# Design review: a minibinder for a bacterial four helix bundle protein

The target is a four helix bundle protein from bacteria.

Target sequence: MFKFTQLRAWQNARKFAVEVYRLTSEFPSDERYGLTAQIRRSSVSVSANIAEGFSRQGAKEKAQFYSIALGSLTETLSHAYIANDLGFLPSDRLQLLEEKVTDIHKMTNGLIKSAKGRTS

Starting binder: SEARDRRLFNRLFRFTRDFIEFVDDDDDDGGGDVNDRLLSTFDWYFVLLRYVPRRRPSMRRPVNALIAELERAERRFKARRS

Modelled complex:
């Protein structure tokens, strides 16, 4: 019984989302339904789309959902840059998020290549 | 510093090239919903690429080259789906 929870990309995306929730808990309460909600939603979407891609049967559909997960990942990073410019997210925390995003992007792109390379 | 700017550019370059490689290899079989989500994915890469030069003006020229590459990839993607 293999599960998407065994994917390193998913595991790291899950931890990334938890870290985003921790970091955004310190954002101003005025942002609860603004930037806080947006960055949290996009961060959770990363792992959700990886799981979706894993569950799909076709190699092309798998790669498409994994690539959509990369869209959510870049969205999350864009929100983090805005949070940093507004003073909500310190630069050292932004740098740590950049590093995590880079790792997840690499792992997820590896899933894309693996799915495409197995089309035979 | 120049070293930090180069590391940031290399990161953005790799992100962008990986996505372009995927979409150029992707066949036209995703259907409307998946195509819309992939177009949204293009949009977030554009947002990221356009935002970074505002923070680091020295990166404007090399990032604009990446934006142009991504624009061409988006046109190819749309042509395959039209």

All structures and binding changes described here are computed predictions, not measurements.

## The far end of helix 2

If Y51H is applied to the starting binder, predicted binding falls sharply. On binder helix 2, Y51 lies against the target's Y81, I82 and D85 and hydrogen-bonds to D85. Histidine only grazes I82. The shorter ring probably cannot both cover this patch and reach the carboxylate.

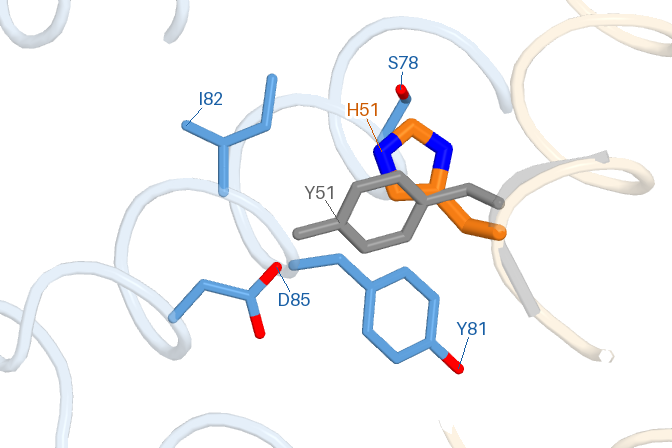
Y51H beside target Y81, I82 and D85, with the old side chain in gray, the new one in orange and target residues in blue. The close-ups each come from a single predicted structure, whose polar contacts are dashed; the discussion ignores those that don't recur across predictions.

The next mutant is V47W, and its modelled affinity is much worse. The binder's V47, also on helix 2, only brushes target S78. With tryptophan there, no reliable pose emerges, so contacts cannot explain the loss, though the indole may simply be too bulky.

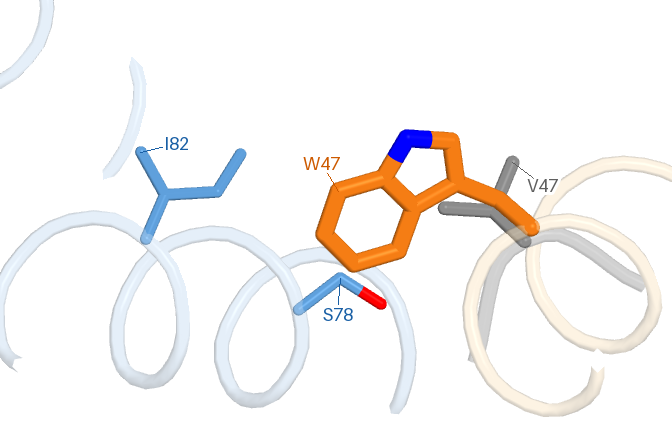
V47W laid onto the earlier design's pose, near target S78 and I82.

## Helix 1 and the start of the loop

F15I/D27Y gives a far looser predicted binder than the running best, which is still the starting design. On binder helix 1, F15 covers target V101, T102 and H105, whereas isoleucine keeps only H105. In the binder's loop, D27 forms a salt bridge with target K60, which tyrosine hardly reaches. The hydrogen bond from binder R11 to target T102 also goes. Lost packing and lost charge pairing could each contribute.

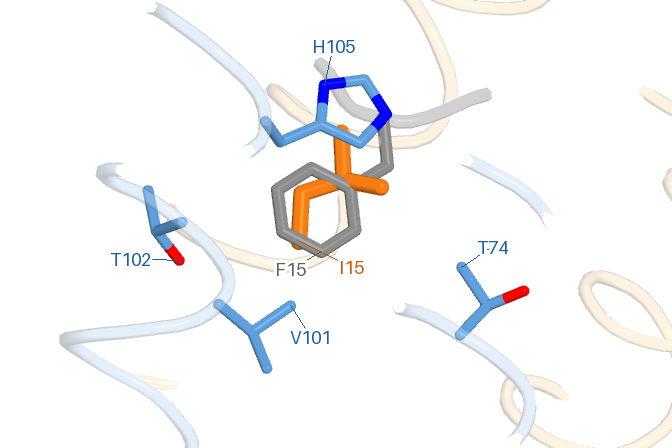
F15I with target T74, V101, T102 and H105.

With F22L, binding is expected to drop steeply. The binder's F22, late in helix 1, rests on target A63, Q64 and S67. Leucine keeps S67 and picks up I112 but leaves the other two. Binder D26 and V34 also lose packing on target Q64 and F65, respectively, which suggests that the broad ring helps seat its neighbors.

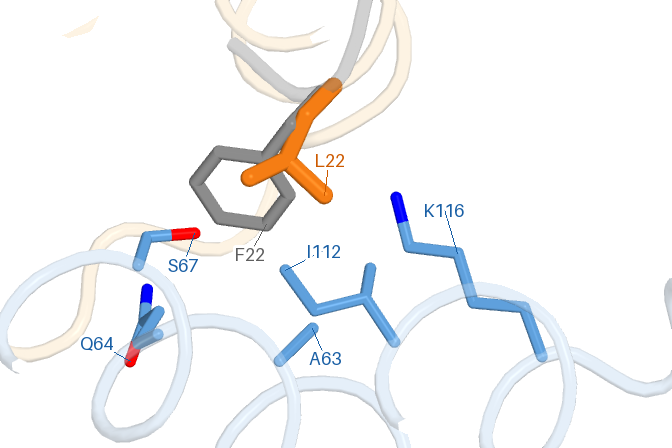
F22L with target A63, Q64, S67, I112 and K116.

For F19N, predicted affinity worsens greatly. The binder's F19, on helix 1, has only a glancing contact with target S67, yet the asparagine mutant cannot be placed with confidence. That small contact does not account for the result. The phenylalanine may instead support the packing of the binder's own helices.

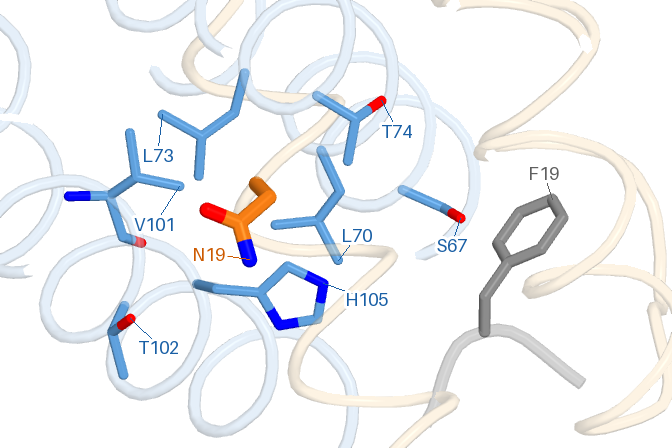
F19N laid onto the earlier design's pose, near target S67, L70, T74 and H105.

## Helix 2 and its neighbor on helix 1

R55Y yields a looser binder than the running best in the prediction. On binder helix 2, R55 lies along target Y81, hydrogen-bonds to N84 and forms a salt bridge with D85. Tyrosine holds no consistent contact. A long, flexible cation seems better suited to this acidic end of the site than a neutral ring.

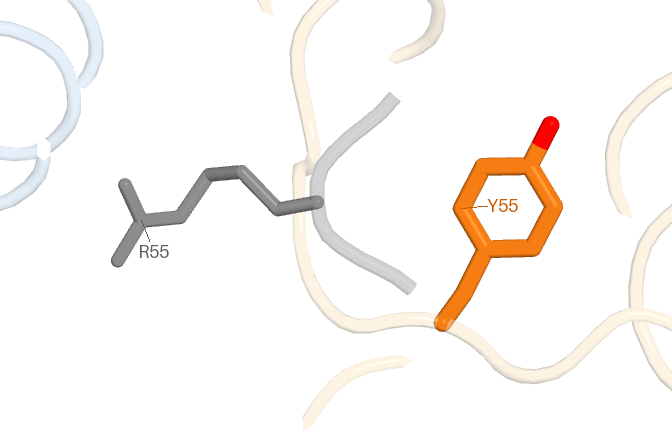
R55Y, with the old binder laid onto the new pose and no target residue close enough to draw.

Applying L48Q sends computed binding far down. On helix 2, the binder's L48 nestles against target T74, L77 and Y81. Glutamine touches T74 and S78 but leaves L77 and Y81. Binder L8 gains packing on Y81, while other contacts slip, including the hydrogen bond from binder Y45 to target H105. An amide is probably a poor match for this largely nonpolar patch.

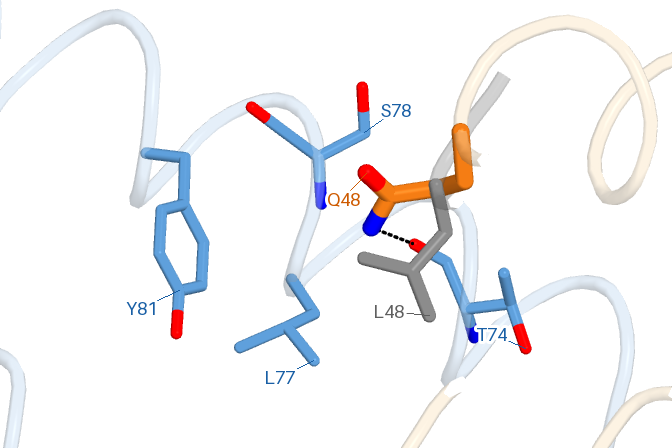
L48Q with target T74, L77, S78 and Y81.

Back on helix 1, F19H leaves modelled affinity much worse. As with asparagine, the light touch on target S67 gives way to a complex with no dependable pose. Histidine retains an aromatic ring, so the two mutants together suggest that binder position 19 needs phenylalanine's hydrophobicity or size.

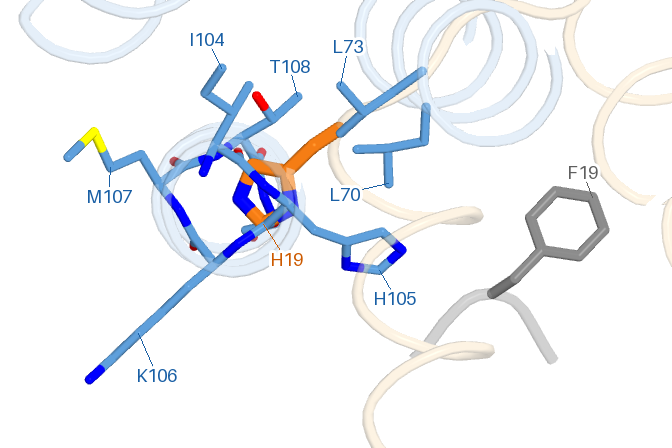
F19H laid onto the earlier design's pose, near target L70, L73, H105 and N109.

L48N is predicted to bind far more loosely than the running best. Of the leucine's target partners, asparagine keeps only T74. Again binder L8 meets target Y81, and binder Y45 loses its bond to target H105. Asparagine is close to leucine in size and branching, which points to polarity as the likely problem.

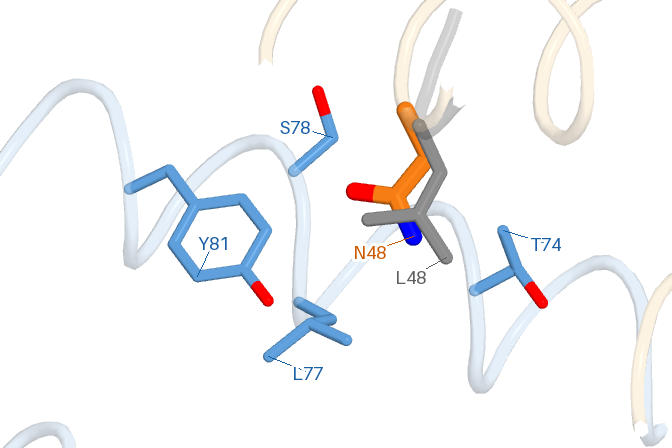
L48N with target T74, L77, S78 and Y81.

## Along helix 1 and across to helix 2

If F15Y/D18N is applied, predicted binding goes down. The binder's Y15 keeps the phenylalanine's packing on target V101, T102 and H105 and adds hydrogen bonds to the side chain and backbone of T102. Binder N18 sits against target N109, as the aspartate did. The contacts do not explain the decline. Burying a hydroxyl or removing a negative charge might be costly, but the pair does not separate these effects.

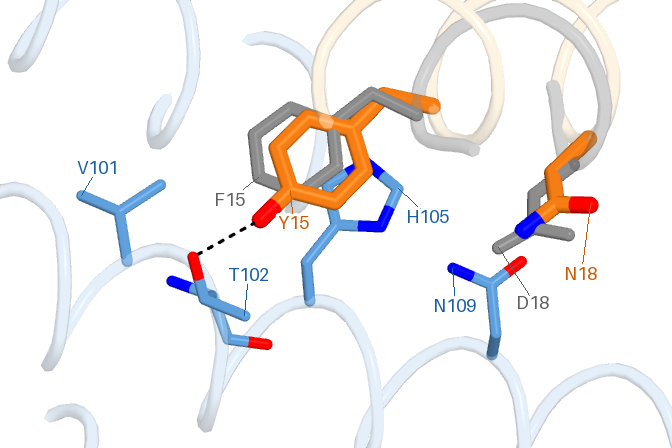
F15Y/D18N with target V101, T102, H105 and N109.

With R11I/V34I, predicted affinity improves. On binder helix 1, R11 gives up its hydrogen bond to target T102, and isoleucine lightly touches L77, E98 and T102. On helix 2, I34 packs against target Q64 and F65 as valine did. Elsewhere, binder L8 gains target Y81 and binder L48 gains S78, while binder D18 replaces Y45 as the hydrogen-bond partner of target H105.

The added nonpolar surface may let the helices settle more snugly, though neither mutation can be credited alone. Both are carried forward in the new running best.

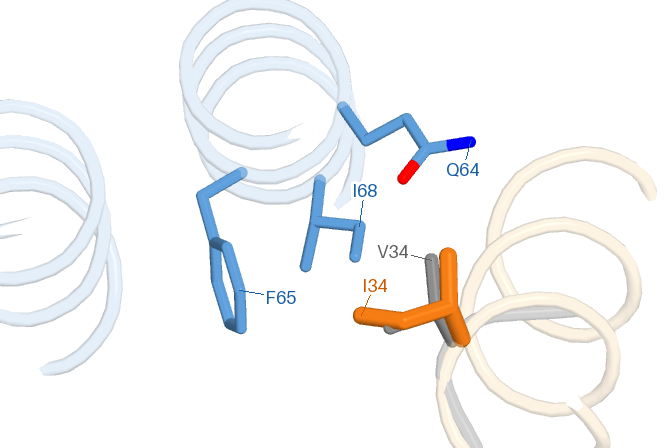
V34I with target Q64, F65 and I68.

F22M/T41W makes a much looser predicted binder than this running best. Binder F22 here spans target A63, Q64, S67, I112 and K116, and methionine keeps only S67. On helix 2, T41 lies against target G71, while tryptophan spreads over S67 and I68 as well. Binder D25 loses its salt bridge with target K116, and binder D26 lets go of Q64, although binder R4 and R7 gain contacts at the other end.

The shrunken footprint at position 22 echoes F22L. The tryptophan may also wedge the helices apart, since a glycine lets its partner approach closely.

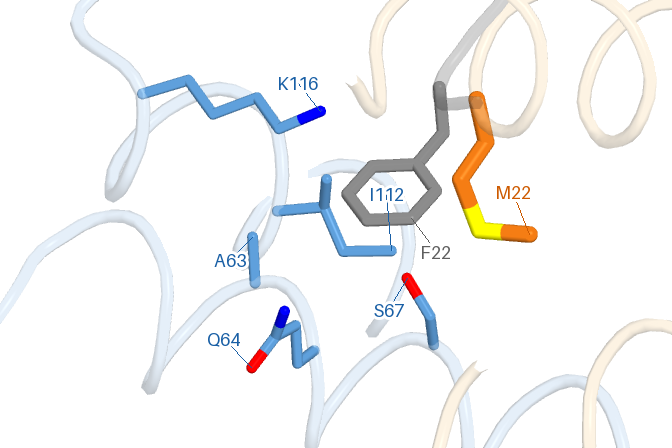
F22M with target A63, Q64, S67, I112 and K116.

## The loop and the middle of helix 2

Under D28N, binding is expected to fall sharply. In the binder's loop, D28 packs against target K60, and its backbone hydrogen-bonds to Q64. Asparagine only skims both. Binder D27 also loses its salt bridge with K60, and binder D18 its hydrogen bond to target H105. Since the side chain's shape hardly changes, the negative charge probably helps hold the loop near the lysine.

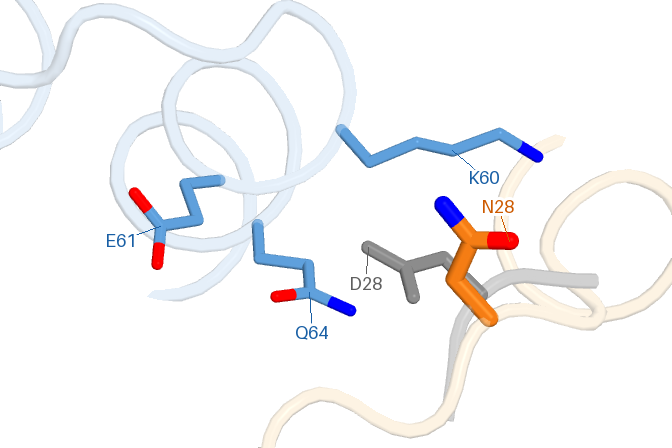
D28N with target K60, E61 and Q64.

For G30S/L48H, computed affinity is far worse. In the binder's loop, S30 hydrogen-bonds to target Q64, which glycine only brushed. Binder H48 hydrogen-bonds to target S78 and the backbone of T74 and touches E75, but it abandons L77 and Y81. Binder D18 loses its bond to target H105, while binder R4 gains Y81, N84 and D85.

Every polar replacement for binder L48 has now lost target L77, so new hydrogen bonds seem a poor trade for that packing. Serine may add a penalty of its own by restricting the loop.

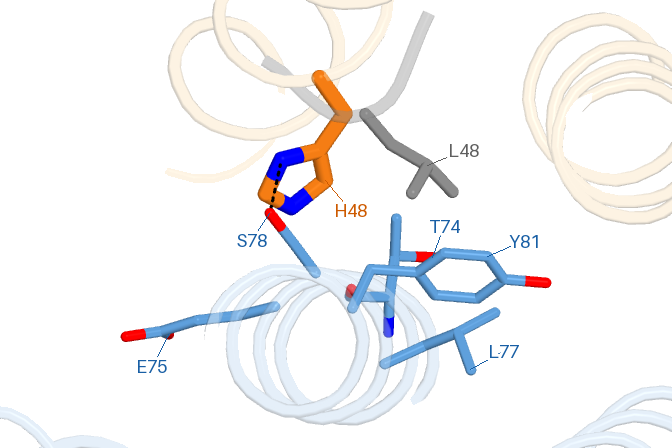
L48H with target T74, E75, L77, S78 and Y81.

## The start of helix 1

R4Q is predicted to bind about as tightly as the running best. The binder's R4 forms a salt bridge with target E98 in that design, whereas glutamine just grazes Q95. Binder F22 also loses target I112. A salt bridge at the edge of an interface competes with water and may be worth little. The mutation is not kept.

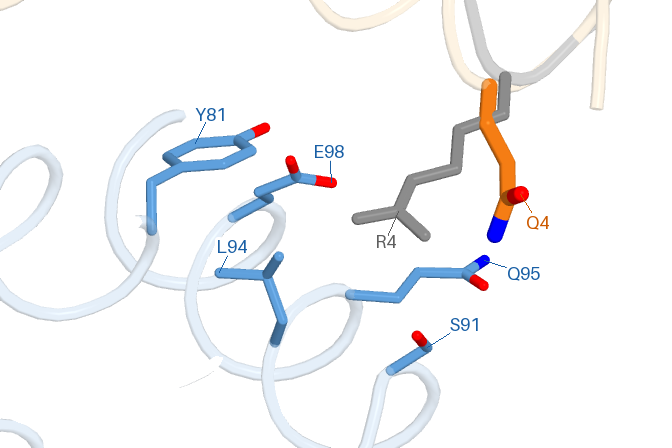
R4Q with target Y81, L94, Q95 and E98.

## Around target G71

If W44H is applied, predicted binding goes up. On binder helix 2, W44 lies over target E75, S78 and H79. Histidine keeps E75 and trades the others for G71. Binder R4 now packs on target Y81, hydrogen-bonds to N84 and pairs with D85, while binder L48 loses Y81 but retains L77.

A smaller, more polar ring may fit better beside the glutamate. The R4 contacts are an incomplete explanation, because they also appear in G30S/L48H. W44H joins R11I/V34I in the running best.

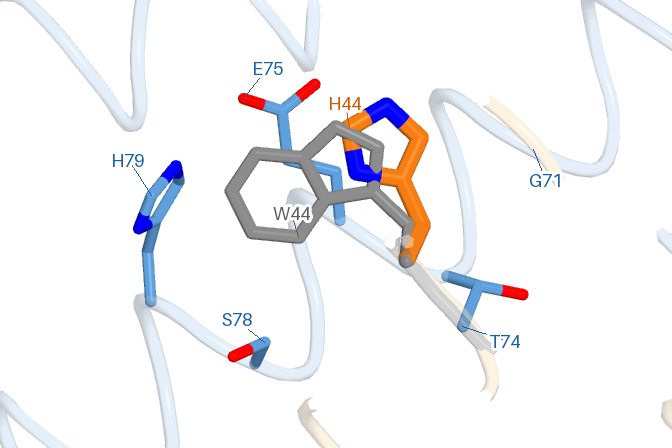
W44H with target G71, T74, E75, S78 and H79.

With T41Q, modelled affinity worsens greatly. Like the threonine, binder Q41 touches target G71, and it adds a hydrogen bond to the backbone of S67. However, binder L38 loses target I68, and binder H44 loses G71. Together with the mutant containing T41W, this suggests that the space opposite the glycine suits a compact side chain.

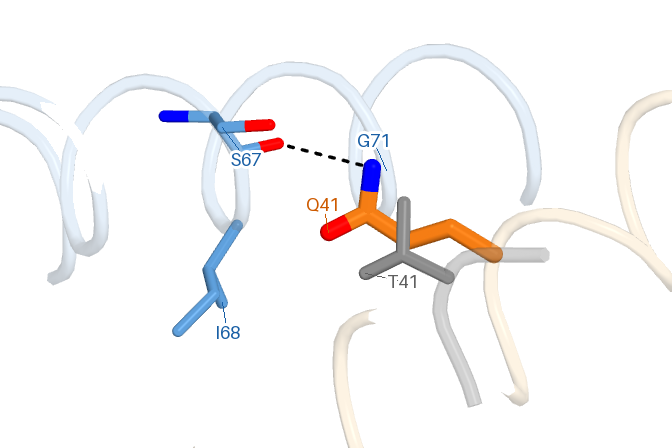
T41Q with target S67, I68 and G71.

## The middle of the loop

D29G/G31D produces a binder predicted to be about as tight as the running best. Binder position 29 has no lasting target contact as either residue. Position 31 has none as glycine, and as aspartate it comes near the like charge of target E61. Binder R4 loses target Y81, D85 and L94, while binder Y51 and R55 gain packing on I82 and D85, respectively. This stretch appears more tolerant than position 28, but the pair is not carried forward.

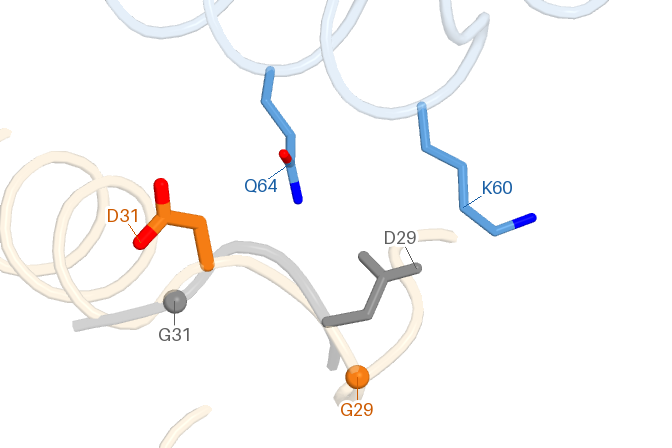
D29G/G31D near target K60 and Q64.

## The resulting design

The best design overall is R11I/V34I/W44H. It is predicted to bind better than the starting binder, with a confidently modelled interface.

Final binder: SEARDRRLFNILFRFTRDFIEFVDDDDDDGGGDINDRLLSTFDHYFVLLRYVPRRRPSMRRPVNALIAELERAERRFKARRS

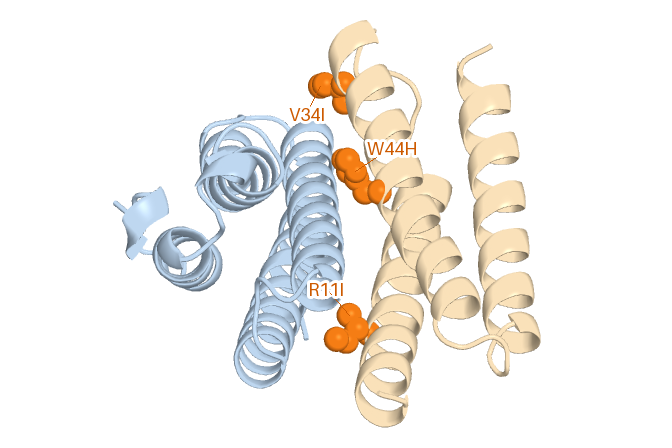
The whole final complex, with the target in pale blue, the binder in pale orange and side chains that differ from the start as orange spheres.

## What this target wants

The predictions favor hydrophobic side chains along both binder helices: F22 against target A63, Q64 and S67, L48 against target L77, and F15 over target V101, T102 and H105. The case for F15 is less direct, as it was only changed in pairs. Binder F19 also appears important despite its slight target contact. Isoleucines at binder positions 11 and 34 are favored together.

Opposite target G71 and E75, the predictions prefer modest bulk, with a compact threonine at binder position 41 and histidine over tryptophan at 44. The ends of the site call for polar partners. Binder Y51 and R55 engage target D85, while the acidic D27 and D28 suit the region of target K60. Binder positions 4, 29 and 31 look more forgiving.

The changes to avoid are polar residues at binder positions 19 and 48, aliphatic replacements for F22, larger side chains at 41 and 47, and removal of the charge at 28 or 55. In these predictions, an added hydrogen bond does not rescue a mutant that gives up close nonpolar packing.